# Mutating a minibinder against an MTH865 family protein

Target, an MTH865 family protein from Euryarchaeota: MGNIEEELREQFFEAFSPATYPISNQMDLVPTLPNGMSTRFESGDFSMTVIELSMRLSDKQDFPYETVEDLIEDLIDGMKEKGII

Starting binder: DEEKIKEIIKFLLFKLIDFAQAFRKGKDVSFVKARKAIEKIRKLFRKFGDDLDEFKDDIKLLYDLFKKLRDKSKDKEDKKELKKLIKELRKIIQ

Predicted starting complex, target first:
Amino acid sequence: MGNIEEELREQFFEAFSPATYPISNQMDLVPTLPNGMSTRFESGDFSMTVIELSMRLSDKQDFPYETVEDLIEDLIDGMKEKGII
Amino acid sequence: DEEKIKEIIKFLLFKLIDFAQAFRKGKDVSFVKARKAIEKIRKLFRKFGDDLDEFKDDIKLLYDLFKKLRDKSKDKEDKKELKKLIKELRKIIQ
């Protein structure tokens, strides 16, 4: 049995860790994303682009983020709160 | 070319999401820049039509997001400005 949360945390870390922290807004992430604005995160049946994530979680993100870990934790928590995972 | 146009749309969507987040946090935002971004998206949809259908759902999400911002705002002038942006987004949806 796969763990969607664990798989997504790994993908988020790979995608967002190359950015320069602290990040002041989501546009700071774009230059280092693996497929730019077309970047997609997938686990089993879950599939969502970075644009869709940004829109659905816009009210759950609180920039600036000092570390990639802080960003990922808010992303995962927001996804759980909204029932996305 | 079609791929460049899609990249422009994605960039403009990100700028509008950034506008929404800044507005929610009470930061200074430019409604003029937001309106210009929406107008550019509208022009591209008029010009390239069916090639941009994949973004219709994204525009609808953005429309819903801005409606939530308007409804939660207590500032009468901000509500007025958000209403203008919402109206422009609706024109893209239909």

All structures and outcomes here are computed predictions, and none has been tested experimentally.

## 1. F14E

The first candidate carries F14E. In helix 1 of the binder, F14 lies against target Q26, M27, M37, V50 and I51, and its backbone hydrogen-bonds to Q26.

The candidate is less likely to bind, by the model, which finds no reliable placement for it. Glutamate probably fills this largely nonpolar patch poorly, and burying its charge would be costly. The starting binder remains the parent sequence.

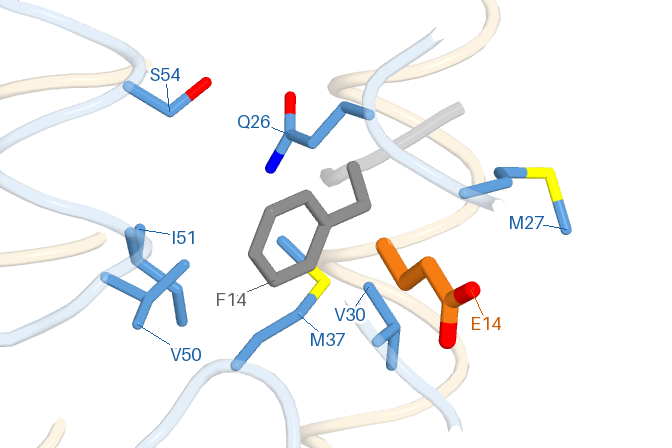
F14E among target Q26, M27, V30, M37, V50, I51 and S54, with the old side chain gray, the new one orange and target residues blue. Each close-up shows one of several predicted models, with close polar atoms joined by dashes; the text counts only contacts that most of the models share.

## 2. F11M and R24K

Both mutations fall in helix 1. Binder F11 rests on target M27 and M37, while binder R24 hydrogen-bonds to the backbone of target S58 and touches D59.

Predicted binding is weaker, and the complex has no dependable arrangement. Losing either the aromatic ring or arginine's broad hydrogen-bonding group could be responsible. Neither mutation is kept.

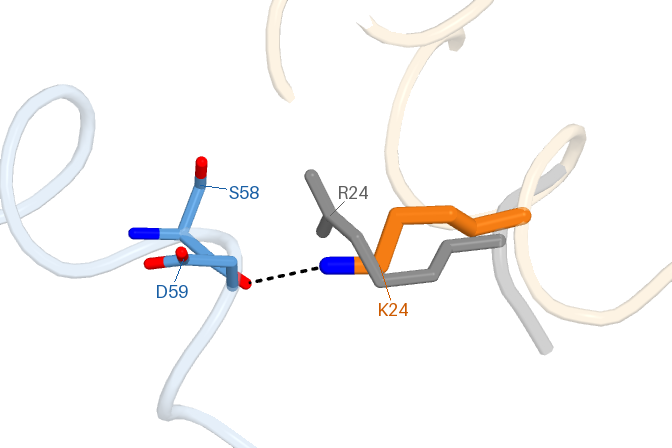
R24K beside target S58 and D59.

## 3. L65I

L65I changes a residue in binder helix 3 that only grazes target S58.

The modelled interaction is essentially unchanged. Binder I65 and D58 both come to rest on target M55, but these contacts appear to add little. The parent sequence keeps L65.

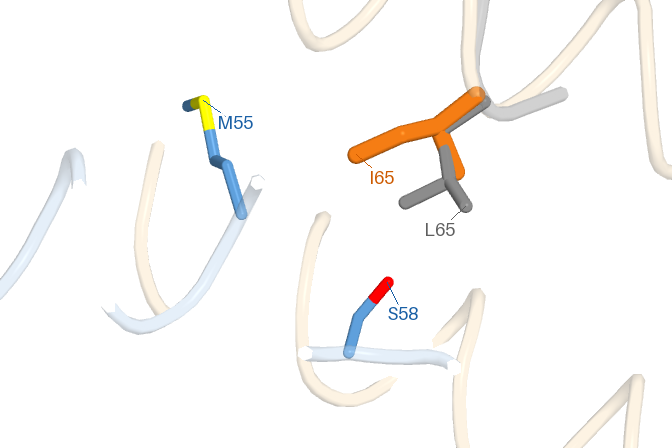
L65I with target M55 and S58.

## 4. L61R

Binder L61, also in helix 3, sits against target M55. L61R gives it a longer, positively charged side chain.

This candidate is predicted to bind more tightly. R61 still touches M55 and forms a salt bridge with target E52, although it approaches the positive target R56. Binder E7 gains a hydrogen bond to target S38, and binder F14 and K15 reach target S54 and M27, respectively. In exchange, binder F11, L13 and F14 lose their respective contacts with target M37, M55 and V50. The gain may come from the salt bridge or from the shifted contacts along helix 1. L61R enters the parent sequence.

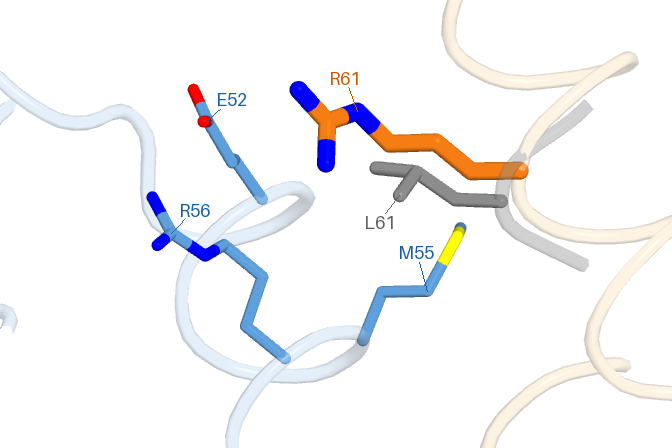
L61R near target E52, M55 and R56.

## 5. D18Y

D18Y puts an aromatic ring in helix 1, where the binder's aspartate touches target Q26 and M27.

The modelled interaction gets weaker, and the binder's placement is too uncertain to assign contacts. Tyrosine may be too bulky for a position so close to the target. D18 stays.

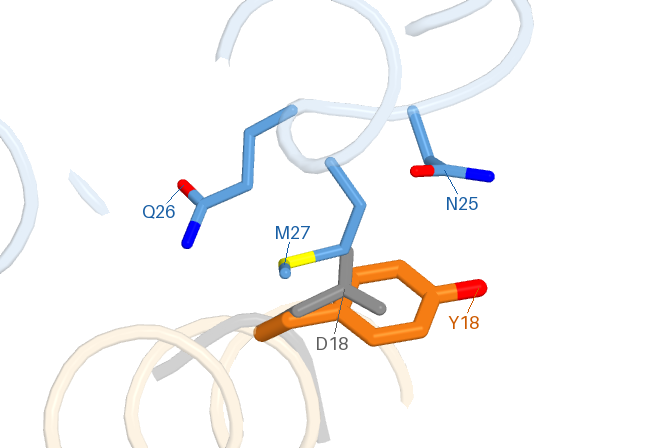
D18Y facing target N25, Q26 and M27.

## 6. Q21I

In the parent sequence, Q21 of helix 1 hydrogen-bonds to target Q26 and leans on target S58. Q21I replaces its amide with a branched hydrocarbon.

The candidate is predicted to bind much more tightly. I21 sits against target S58, Q61 and F63. Binder F14 regains target V50, binder K25 presses on target D62, and binder K27 hydrogen-bonds to the backbone of target F63. A compact nonpolar group beside the F63 ring is probably worth more than the lost hydrogen bond. Q21I is carried forward.

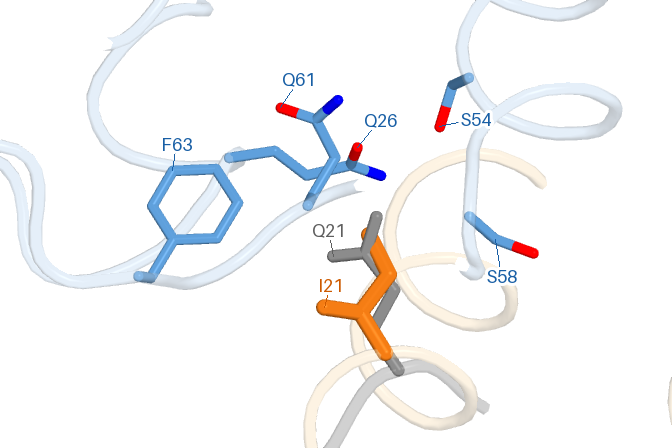
Q21I among target Q26, S54, S58, Q61 and F63.

## 7. D18N and A22M

This candidate pairs D18N with A22M in helix 1. Binder D18 now touches target N25, Q26 and M27 and hydrogen-bonds to the Q26 backbone, while binder A22 has no lasting contact with the target.

The pair makes binding more likely, by the model. N18 keeps the aspartate's contacts, and M22 reaches target N25 and F63, though binder K27 loses its hydrogen bond to F63. Methionine may extend the nonpolar cover over F63, and a neutral residue 18 may be easier to bury, but this candidate cannot separate the two effects. Both mutations join the parent sequence.

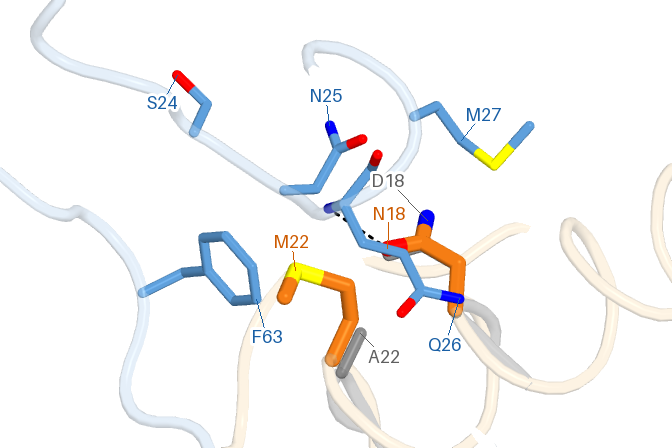
D18N and A22M with target S24, N25, Q26, M27 and F63.

## 8. M22K

M22K exchanges the binder methionine lying on target N25 and F63 for a lysine.

The candidate is predicted to bind more weakly. K22 makes no stable contact with the target, although binder K27 recovers its hydrogen bond to the target F63 backbone. The charged tip probably prefers water, which suggests that methionine's packing is useful. M22 is retained.

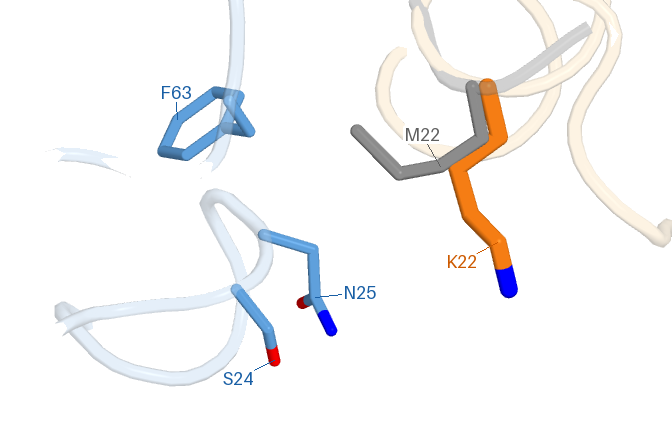
M22K near target S24, N25 and F63.

## 9. E7A and M22R

E7A removes a helix 1 glutamate that hydrogen-bonds to target S38 and the backbone of target M37. M22R again replaces the binder methionine that meets target N25 and F63.

By the model, this candidate is less likely to bind. A7 has no regular partner on the target, R22 only brushes target S24 and N25, and binder R61 lies near the like charge of target R56. The result fits a poor tolerance for positive charge at position 22, but the lost E7 hydrogen bonds could also matter. Both mutations are dropped.

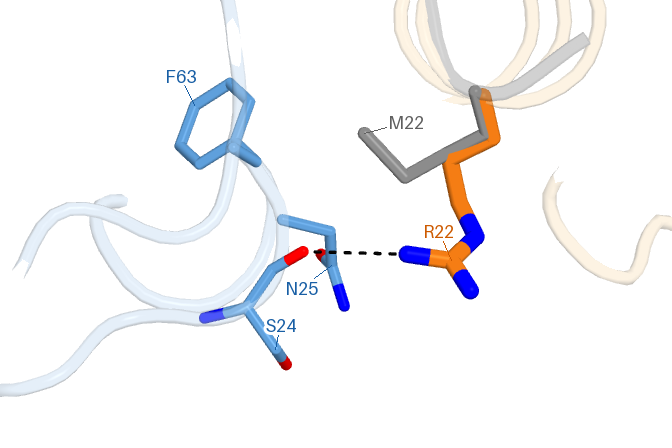
M22R beside target S24, N25 and F63.

## 10. D58L and K76P

D58L alters a binder helix 3 residue that just skims target M55. K76P falls in helix 4, where the lysine does not engage the target.

Predicted binding stays about level. L58 settles on target I51 and P76 remains out of contact, while binder E7 loses its hydrogen bond to the target M37 backbone and binder F11 leaves M37. The gains and losses may offset each other. The parent sequence is unchanged.

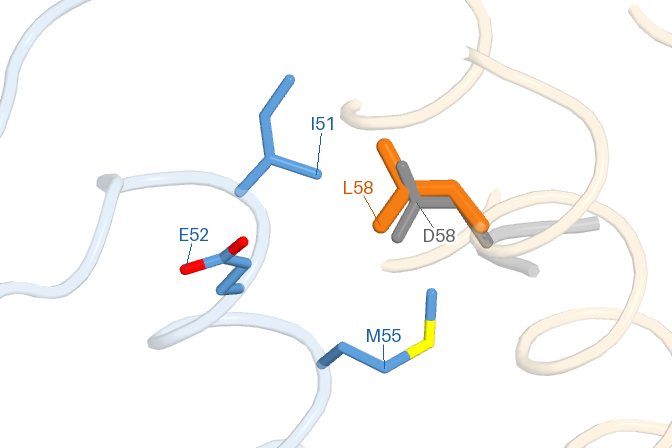
D58L with target I51, E52 and M55.

## 11. I21Y

Binder I21 currently lies against target Q26, S58 and F63. I21Y substitutes a ring bearing a hydroxyl.

The modelled interaction gets much weaker. Y21 touches target Q61 and F63 and hydrogen-bonds to the F63 backbone, but leaves Q26 and S58. Binder N18 loses its hydrogen bond to target Q26, and binder M22 and F11 lose target N25 and M37, respectively. The ring is probably too large to sit where isoleucine does and disturbs the seating of helix 1. I21 stays.

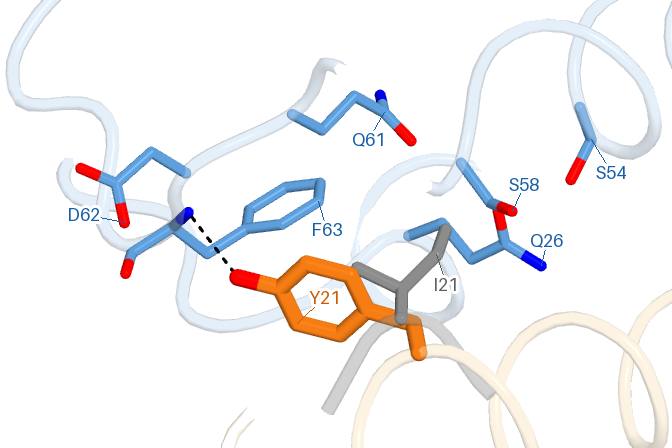
I21Y among target Q26, S54, S58, Q61, D62 and F63.

## 12. R24K and R61W

Two binder arginines change here. R24 hydrogen-bonds to the backbone of target S58 and touches D59, and R61 at this stage rests only on target M55.

The candidate is about as likely to bind as the parent sequence, by the model. K24 scarcely reaches target S58 and D59, while W61 keeps the contact with M55. Binder D58 gains M55, binder L62 loses it, and binder I21 loses target Q26. Unless the mutations cancel, neither arginine seems essential here, which points tentatively to F11M as the cause of the loss in candidate 2. Neither mutation is adopted.

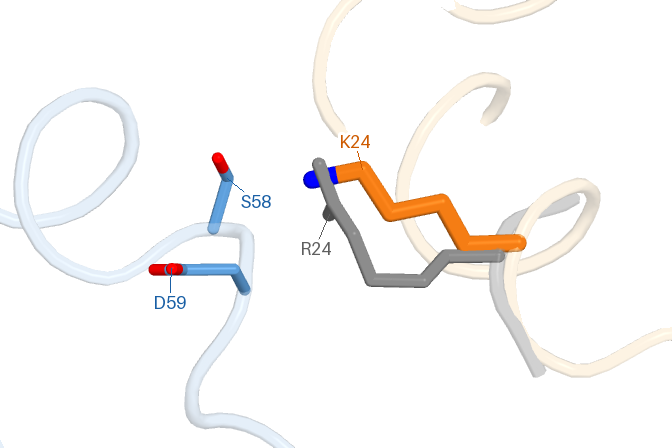
R24K next to target S58 and D59.

## 13. I9V

I9V shortens a binder helix 1 side chain that has no persistent contact with the target.

The modelled interaction holds steady. V9 does not meet the target either, so the missing carbon probably has little bearing on the interface. The parent sequence keeps I9.

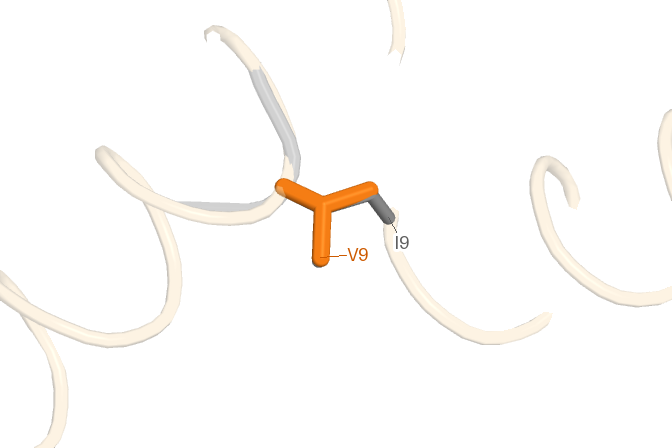
I9V, with no target residue close enough to be drawn.

## 14. F23A

F23A removes a ring from binder helix 1, at a position that does not consistently touch the target.

Predicted binding is much the same. A23 is likewise off the interface, and binder E7 loses its hydrogen bond to the target M37 backbone at no apparent cost. Any role of the ring in stabilizing the binder remains an open question. F23 is kept.

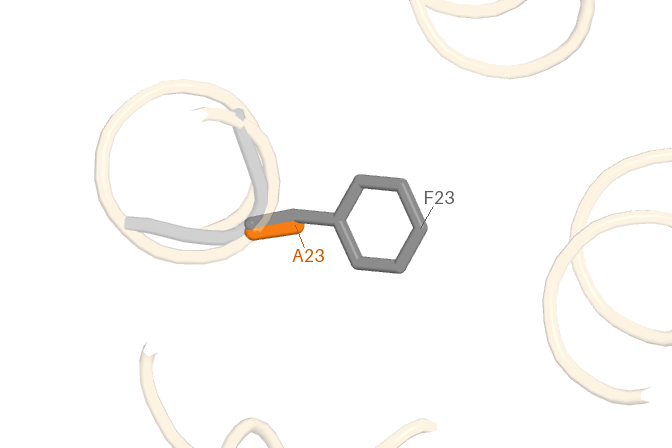
F23A, with no target residue near enough to show.

## 15. K10Y

Binder K10, in helix 1, stretches across target M37 and I51 and hydrogen-bonds to target S38. K10Y makes it aromatic.

This candidate is predicted to bind more weakly. Y10 still covers M37 and I51, and binder E7 now leans on M37, but position 10 no longer bonds to S38. Lysine probably suits the site because its flexible chain can pack while its amine reaches the serine. K10 remains.

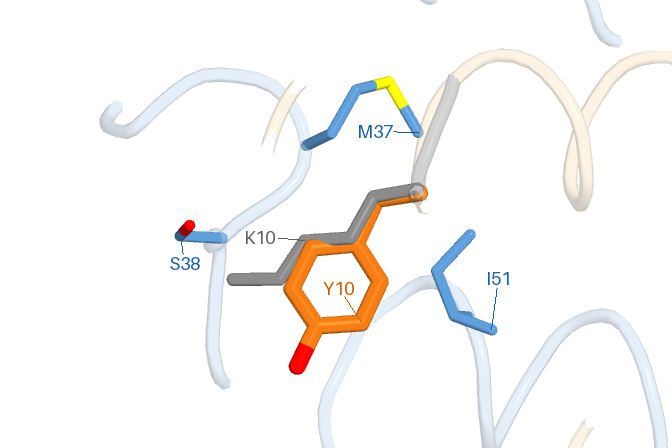
K10Y with target M37, S38 and I51.

## 16. I21L and L65E

I21L moves the branch point of the binder side chain that rests on target Q26, S58 and F63. L65E adds a charge in helix 3, where the leucine lightly touches target M55 and S58.

The candidate is far less likely to bind, by the model. L21 meets target S58, Q61 and F63, and E65 has no stable target contact. Binder M22 loses F63, while binder E7 gains packing on target M37. Leucine's shape may displace M22, or glutamate may unsettle the binder's own packing, and the contacts do not decide between these explanations. Neither mutation is carried forward.

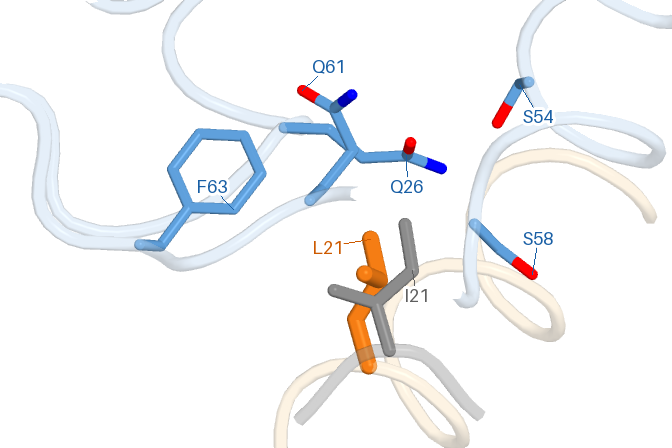
I21L among target Q26, S54, S58, Q61 and F63.

## The best design and what the target favors

Candidate 7, carrying D18N, Q21I, A22M and L61R, is the best overall. It is predicted to bind much more tightly than the starting binder, and its interface is modelled with confidence.

Final binder: DEEKIKEIIKFLLFKLINFAIMFRKGKDVSFVKARKAIEKIRKLFRKFGDDLDEFKDDIKRLYDLFKKLRDKSKDKEDKKELKKLIKELRKIIQ

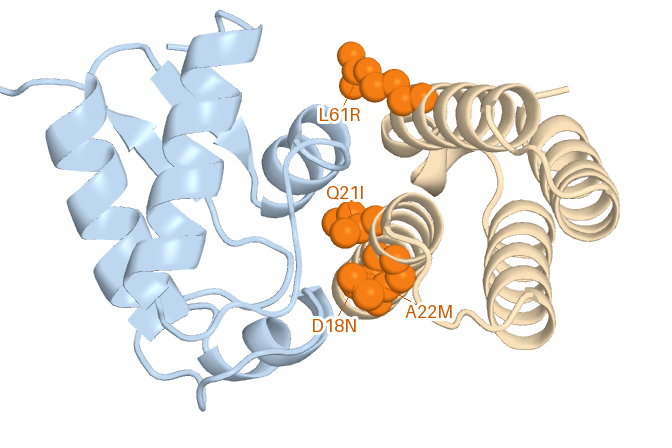
The final complex, with the target pale blue, the binder pale orange and the side chains that differ from the start as orange spheres.

The predictions favor an interface carried mainly by binder helix 1. Its center is a large nonpolar residue, F14, on the patch formed by target M27, V30, M37, V50 and I51, flanked by binder F11 and I17. Near target F63, they favor isoleucine at position 21, which gives the largest gain, and methionine at 22. Position 18 suits a small polar residue such as asparagine, and position 10 a lysine that both packs and hydrogen-bonds.

At the edges, binder E7 bonds to target S38, binder R24 to the target S58 backbone and binder K25 to target D62, though none is tested alone. From helix 3, binder R61 and L62 cover target M55. Arginine does better than leucine at 61, but its salt bridge is absent from the final complex, and tryptophan appears tolerated.

The predictions disfavor glutamate at 14, positive charge at 22, tyrosine at 10, 18 or 21, and the pairs F11M with R24K and I21L with L65E. The mutations tried away from the interface bring no predicted benefit.